Q: The target is a glutaredoxin domain-containing protein from commelinids: MQGGGGVSCAVAGEAPVVGPGPRRLGLTIDPAGDVEAPEERIGRLVRESPVVIFARRGCCMCHVMRRLLAAVGAHATVIELEEAAEEAAASAAAAAAVPALFVGGAPVGGLDGLMGLHLSGRLVPRLREVGALYG

The starting design is an 89-residue minibinder: GSPSSDAKLLRALVRMVLDFIEFLAPRARNGSSSEMREHFEQFKHFLLRNFSPELIKRALRIVIRIARRKYPDAPEIIEQLERFLEELN

The predicted pose of the binder on its target:
Amino acid sequence: MQGGGGVSCAVAGEAPVVGPGPRRLGLTIDPAGDVEAPEERIGRLVRESPVVIFARRGCCMCHVMRRLLAAVGAHATVIELEEAAEEAAASAAAAAAVPALFVGGAPVGGLDGLMGLHLSGRLVPRLREVGALYG
Amino acid sequence: GSPSSDAKLLRALVRMVLDFIEFLAPRARNGSSSEMREHFEQFKHFLLRNFSPELIKRALRIVIRIARRKYPDAPEIIEQLERFLEELN
Repeated sequence: MQGGGGVSCAVAGEAPVVGPGPRRLGLTIDPAGDVEAPEERIGRLVRESPVVIFARRGCCMCHVMRRLLAAVGAHATVIELEEAAEEAAASAAAAAAVPALFVGGAPVGGLDGLMGLHLSGRLVPRLREVGALYG
Repeated sequence: GSPSSDAKLLRALVRMVLDFIEFLAPRARNGSSSEMREHFEQFKHFLLRNFSPELIKRALRIVIRIARRKYPDAPEIIEQLERFLEELN
């Protein structure tokens, strides 16, 4: 009447296994063919770059945002998204949709949010604080 | 507002409209009218939310002059800019 401690031995894990049927998440940054949940990938990308824009391919508003940031001396990293990843990026940015800008890991929103910072004189100081201004 | 602030704002606005036109020009030549109109509507609404109509009109007059020289092969863009300018009057 006694169950021995039957142990499914922890096998030598192949934690990183490249599966033949991973999803297409719409993120173009997939270093080893591994699939990462959109939320986790977005969080990592936001932490790695001081200025990040998530946008659809061919986005006119993203283009205008990049040019504005360049004009004040900042380079934006643009990450192109497929439809499935757009909702995660917009949610992380507290925005209704892409494009979604992050500065120093903090959400700014779309072109309206960026322009609001710029017109109020807060854009350049914020970029400087996160080390994004390089001229 | 202050004249120096207005001049700076006008420059920023002109540059931004020109950057939008730069994005749009190759698409106007090869894309559908409806796609181009959607881009224009998005951008017009953004401008109206952020700038006074008077400043937008000043910027459009400058941009139209520049765009006629830079984009002679994309007349539909000029037509859209002129229509927007007329809408503001």

Where do they meet?

A: The site is mostly helical, covering target residues from Gly58 to Ala71 and from Leu111 to Leu119. The binder's first helix sets Met16, Phe20 and Phe23 against the surface around target Cys60 and Val64, while its Asp19 and Glu22 pair with target Arg67. The second helix covers target Met61 and reaches Leu111, Asp112 and Met115. Every structure here, and every gain, loss or tie, is computed rather than measured.

Q: In the binder, what are phenylalanine 20 to tryptophan and glutamine 42 to threonine likely to do to binding?

A: Likely diminish it greatly. Trp20 keeps target Cys60 and reaches Val64, and binder Phe43 picks up target Met61. But Thr42 lets go of that methionine, and binder Asp19 loses its backbone hydrogen bond to target His63. Either replacement could be responsible.

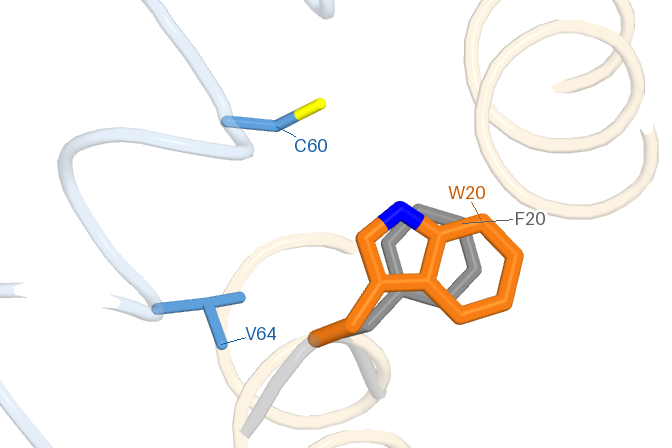
Phenylalanine 20 to tryptophan, old binder overlaid on the new pose, with the old side chain gray, the new orange, and target Cys60 and Val64 blue. Each close-up shows one of several predicted models, with close polar atoms joined by dashes; the description keeps to bonds found in a majority of the models.

Q: Phenylalanine 20 to tryptophan with glutamate 22 to phenylalanine: keep or toss, binding-wise?

A: Toss; predicted binding is far worse, and the variant has no reliable placement. Phe20 originally touches target Cys60, and Glu22 forms a salt bridge with target Arg67, which an uncharged ring cannot do.

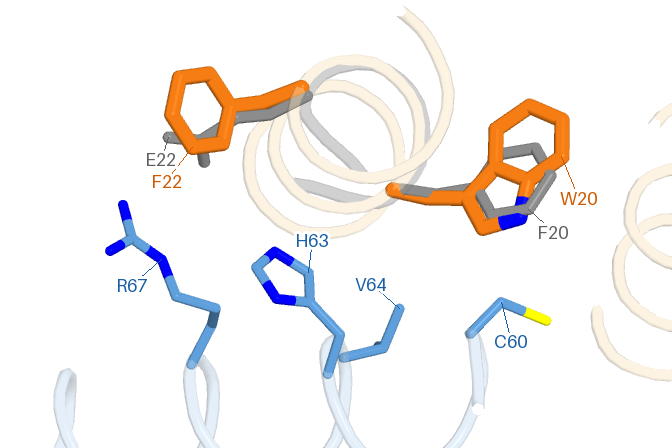
Phenylalanine 20 to tryptophan and glutamate 22 to phenylalanine, overlaid on the earlier pose by target Cys60, His63, Val64 and Arg67.

Q: Hypothetically, would histidine 39 to isoleucine plus phenylalanine 51 to asparagine make binding worse or better?

A: Much worse, by prediction. His39, on the second helix, rests against target Cys60, and Phe51, in a loop, against target Met115. Polar asparagine seems a poor partner for methionine, but the variant's pose is too uncertain to assign blame.

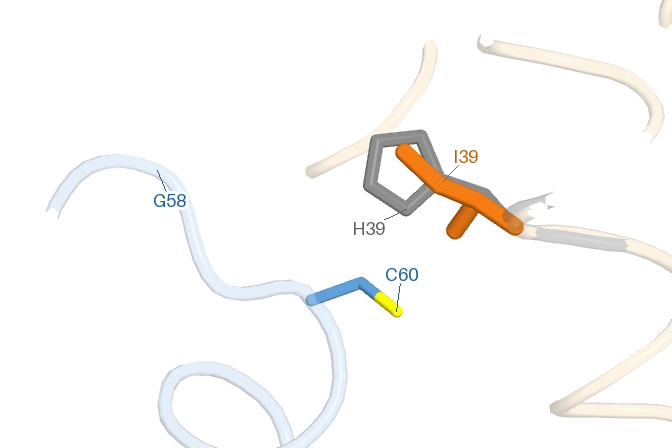
Histidine 39 to isoleucine, overlaid on the earlier pose by target Gly58 and Cys60.

Q: What does arginine 15 to phenylalanine do to binding?

A: It sharply weakens modelled binding. Arg15 leans on target Ala71, whereas the ring finds no steady partner. Binder Glu22 also loses its salt bridge to target Arg67, so the damage may be indirect.

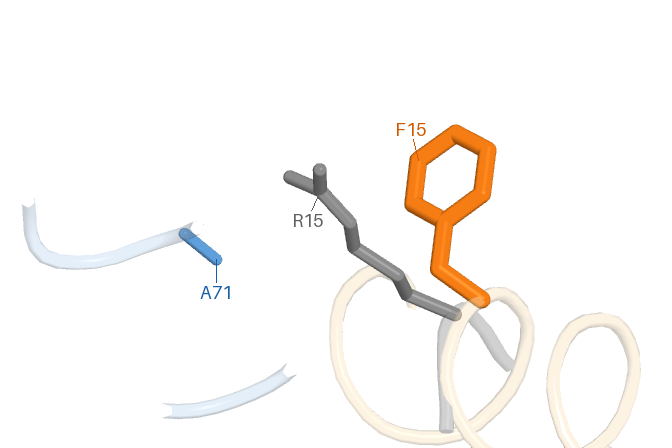
Arginine 15 to phenylalanine, near target Ala71.

Q: What are phenylalanine 23 to tryptophan and phenylalanine 43 to tryptophan likely to do?

A: Likely diminish binding severely. Trp23 retains target Gly58, Cys59, Cys60 and His63, but position 43 switches from target Val64 to Met61, and binder His39 leaves target Cys60. The larger rings may disturb how the helices sit.

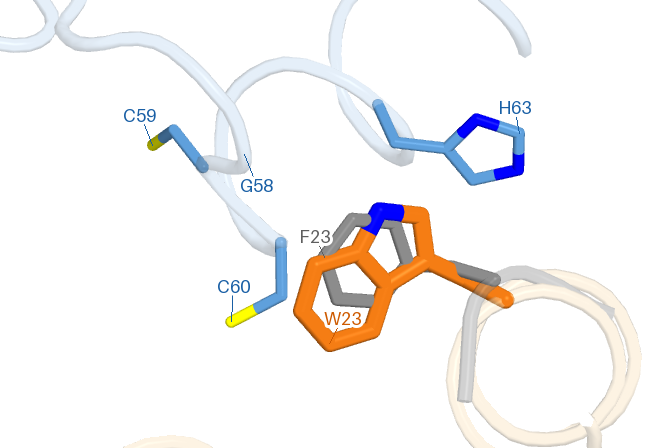
Phenylalanine 23 to tryptophan, with target Gly58, Cys59, Cys60 and His63.

Q: Phenylalanine 43 to leucine with asparagine 50 to glutamine: keep or toss?

A: Toss; computed binding falls steeply. Position 43 gives up target Val64 and only grazes Met61, while the hydrogen bond from position 50 to target Asp112 fades to a faint contact. Binder Phe46 also loses target Met61, suggesting a looser second helix.

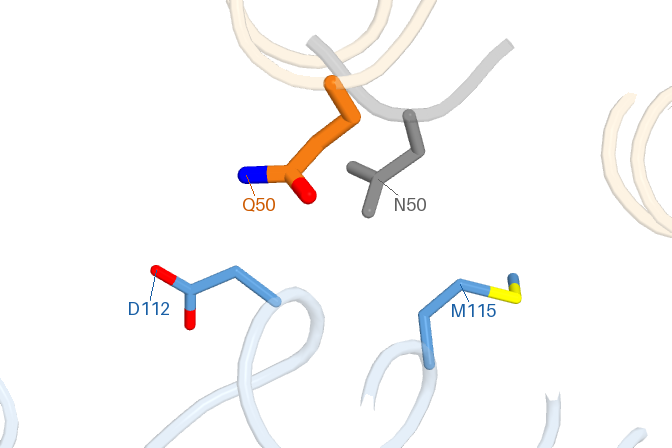
Asparagine 50 to glutamine, beside target Asp112 and Met115.

Q: Would phenylalanine 46 to tyrosine make binding worse or better?

A: Neither, as predicted, so the working design stays the starting one. The ring still covers target Met61, Leu111 and Asp112, though no longer Met115. Binder Asn50 loses its hydrogen bond to target Asp112, and binder Phe51 its contact with target Met115. Preserving most of the aromatic packing may be enough.

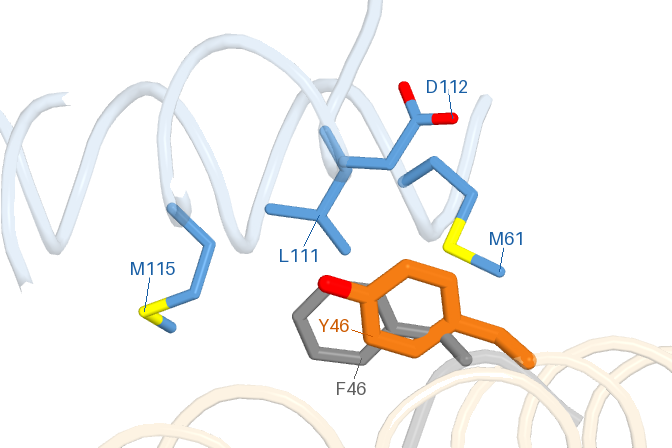
Phenylalanine 46 to tyrosine, among target Met61, Leu111, Asp112 and Met115.

Q: What does histidine 39 to tyrosine do?

A: It greatly weakens predicted binding, leaving no dependable pose. The spot where His39 meets target Cys60 may be sensitive to side-chain shape, though that is only an inference.

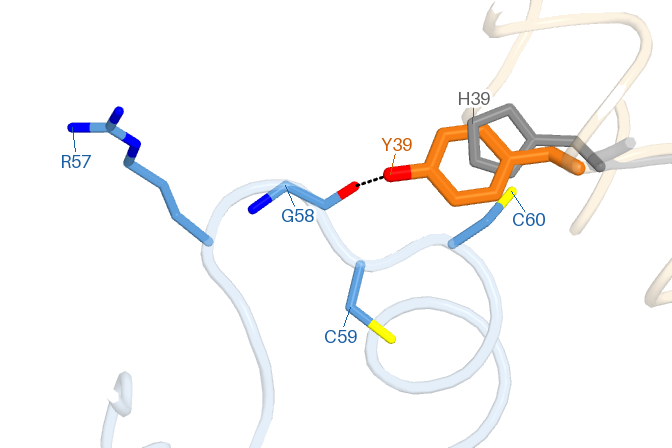
Histidine 39 to tyrosine, near target Arg57, Gly58, Cys59 and Cys60.

Q: What's the likely effect of phenylalanine 23 to valine with histidine 39 to isoleucine?

A: Likely much poorer binding, with no trustworthy placement. Both original rings touch target Cys60, and Phe23 stretches from target Gly58 to His63. Branched aliphatic side chains probably cannot supply those flat faces.

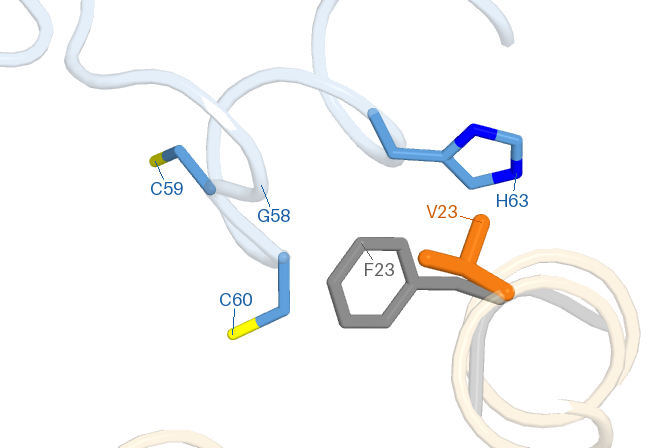
Phenylalanine 23 to valine, overlaid on the earlier pose by target Gly58, Cys59, Cys60 and His63.

Q: Arginine 15 to methionine: keep or toss?

A: Either. Expected binding is about the same, and the working design retains arginine. Like phenylalanine, methionine loses target Ala71, so that contact looks dispensable. This time the bridge from binder Glu22 to target Arg67 survives, which may explain the difference.

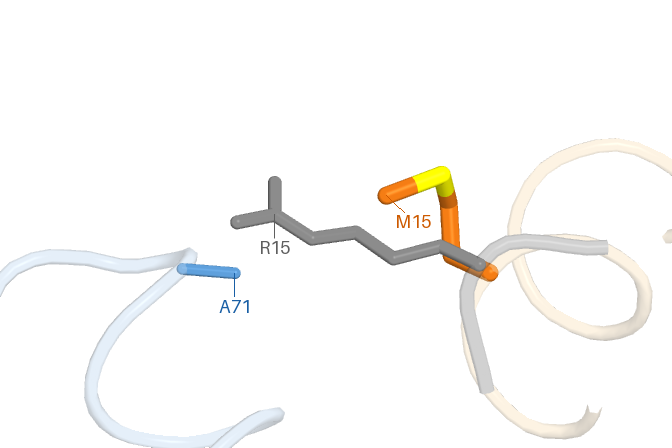
Arginine 15 to methionine, near target Ala71.

Q: Hypothetically, would aspartate 19 to glutamate plus phenylalanine 46 to glycine be worse or better?

A: Far worse in the predictions, with the pose unresolved. Glutamate keeps the charge that pairs Asp19 with target Arg67, but lengthens the reach. Glycine removes the ring covering target Met61, Leu111, Asp112 and Met115, and tends to destabilize helices. Their effects cannot be separated.

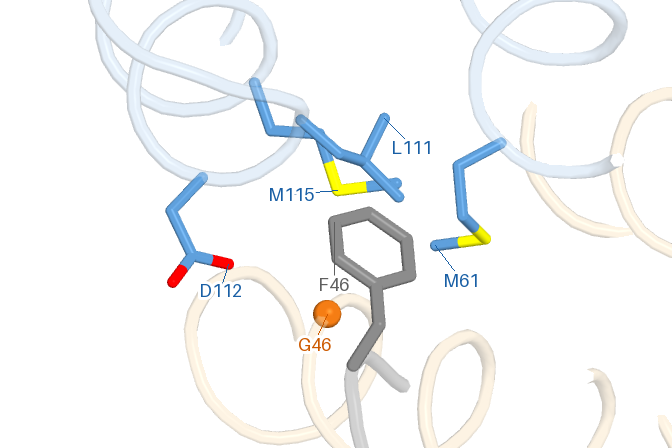
Phenylalanine 46 to glycine, with target Met61, Leu111, Asp112 and Met115.

Q: What do histidine 39 to tryptophan and asparagine 50 to tyrosine do?

A: They weaken computed binding drastically, and no convincing pose emerges. The extra bulk may not fit where His39 meets target Cys60, or where Asn50 hydrogen-bonds to target Asp112.

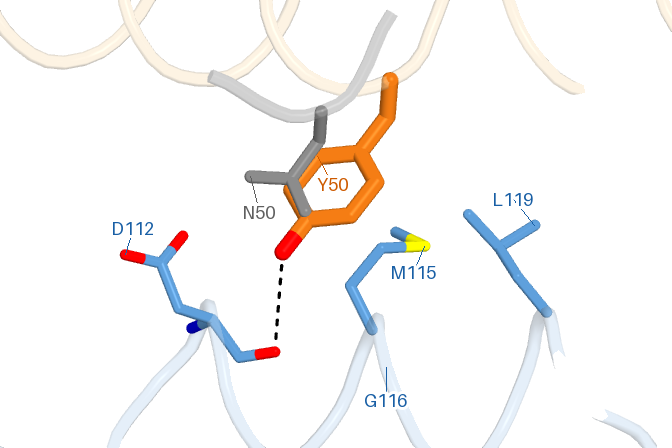
Asparagine 50 to tyrosine, near target Asp112, Met115, Gly116 and Leu119.

Q: What's phenylalanine 20 to tyrosine likely to do?

A: Likely diminish binding greatly. One hydroxyl added to the ring that touches target Cys60 leaves the binder's placement uncertain. Together with the tryptophan variants, this suggests little room for a larger or more polar ring.

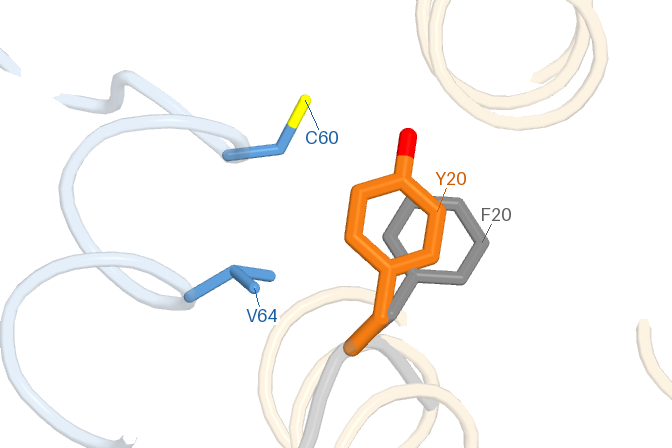
Phenylalanine 20 to tyrosine, overlaid on the earlier pose by target Cys60 and Val64.

Q: Lysine 8 to arginine with aspartate 19 to alanine: keep or toss?

A: Keep; predicted binding improves, and both enter the working design. Lys8 has no steady partner, but Arg8 hydrogen-bonds to the backbone of target Leu119. Ala19 gives up the salt bridge to target Arg67 yet still touches it, keeps the backbone hydrogen bond to target His63, and gains target Val64. Binder Glu22 adds a hydrogen bond to that histidine. A small, helix-favoring methyl group plausibly suits the valine, but neither replacement can be credited alone.

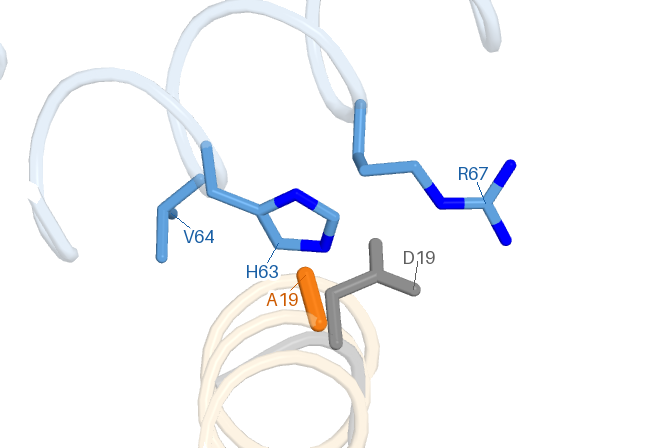
Aspartate 19 to alanine, with target His63, Val64 and Arg67.

Q: Would phenylalanine 43 to leucine plus phenylalanine 46 to leucine make that design worse or better?

A: Much worse, as modelled. Position 43 loses its faint contacts with target Met61 and Val64. Leu46 holds target Leu111 but drops Met61, Asp112 and Met115. Binder His39 and Asn50 slip off target Cys60 and Met115, respectively, although binder Phe51 gains target Leu119. Leucines seem too small to cover this surface.

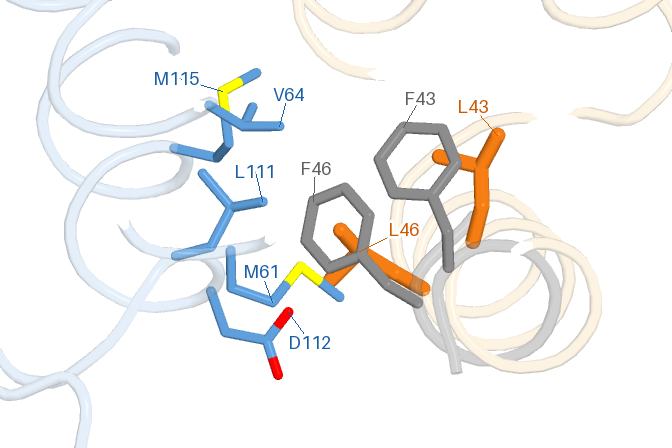
Phenylalanines 43 and 46 to leucine, with target Met61, Val64, Leu111, Asp112 and Met115.

Q: What does alanine 12 to leucine do?

A: It strengthens predicted binding and joins the working design. Ala12 merely brushes target Leu119, whereas leucine nestles against target Leu68, Met115 and Leu119. Binder Glu22 also gains packing against target Arg67. Filling the hydrophobic patch apparently outweighs losing the hydrogen bond from binder Arg8.

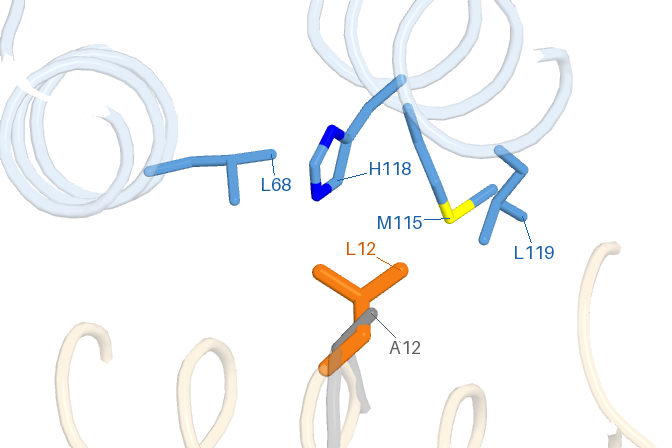
Alanine 12 to leucine, among target Leu68, Met115, His118 and Leu119.

Q: What's phenylalanine 23 to tyrosine likely to do?

A: Likely diminish binding sharply. The ring stays on target Cys59, Cys60 and His63, and trades packing against target Gly58 for a hydrogen bond to its backbone. These contacts don't explain so large a loss.

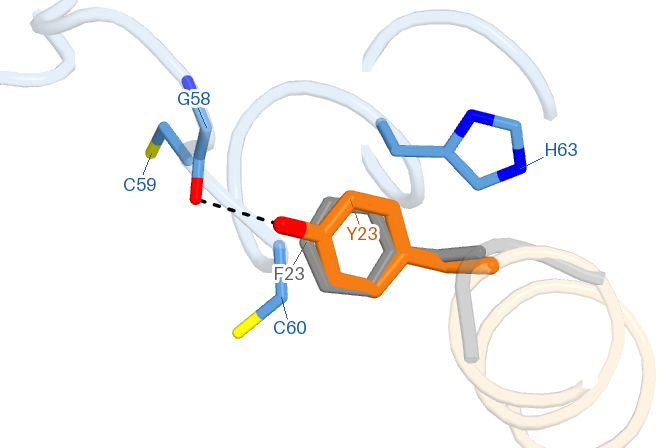
Phenylalanine 23 to tyrosine, with target Gly58, Cys59, Cys60 and His63.

Q: Methionine 16 to leucine: keep or toss?

A: Toss; expected binding is far worse. Leu16 keeps target Met115 and gains Leu68, but loses Val64 and Leu111. Binder Leu9 and Leu12 also leave target Leu119, and binder Ala19 leaves target Val64. Methionine's flexible, unbranched chain may fit where a branched one shifts the helix.

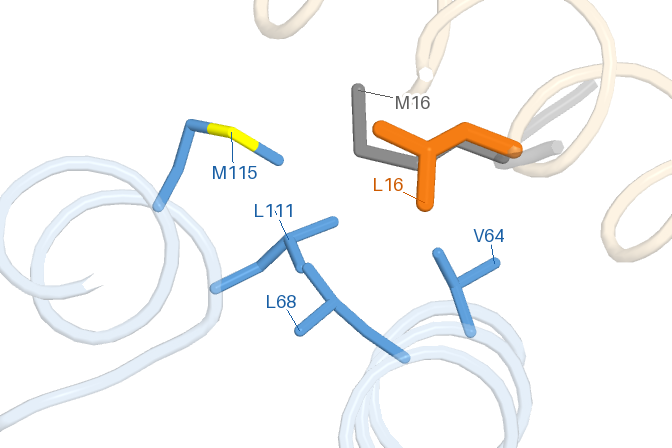
Methionine 16 to leucine, among target Val64, Leu68, Leu111 and Met115.

Q: Which design comes out best?

A: The one carrying lysine 8 to arginine, alanine 12 to leucine and aspartate 19 to alanine. It is predicted to bind far better than the start, with a confidently modelled interface: GSPSSDARLLRLLVRMVLAFIEFLAPRARNGSSSEMREHFEQFKHFLLRNFSPELIKRALRIVIRIARRKYPDAPEIIEQLERFLEELN

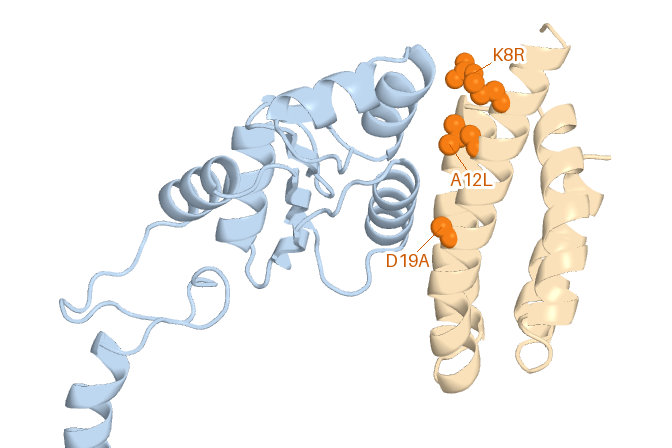
The final complex, target pale blue and binder pale orange, with side chains that differ from the start as orange spheres.

Q: So what does this target want from a binder?

A: The predictions favor closely fitted hydrophobic side chains. On the binder's first helix, that means Leu9 and Leu12 by target Leu119, flexible Met16 across target Val64, Leu111 and Met115, and plain phenyl rings at 20 and 23 around target Cys60. Small Ala19 is favored too, at least alongside Arg8. On the second helix, position 46 appears to need an aromatic ring, phenylalanine or tyrosine, over target Met61 and Leu111.

Polar contacts flank this core: binder Glu22 with target His63 and Arg67, and binder Arg49 and Asn50 with target Asp112.

The predictions argue against tyrosine at binder positions 20, 23 or 39, leucine at 16, and phenylalanine at 15, where methionine is tolerated. Every variant replacing binder His39 or Phe43 also fares badly, though the evidence for Phe43 comes only from pairs. A new hydrogen bond is no guarantee of better predicted binding, and a design can lose one yet improve as its nonpolar packing grows.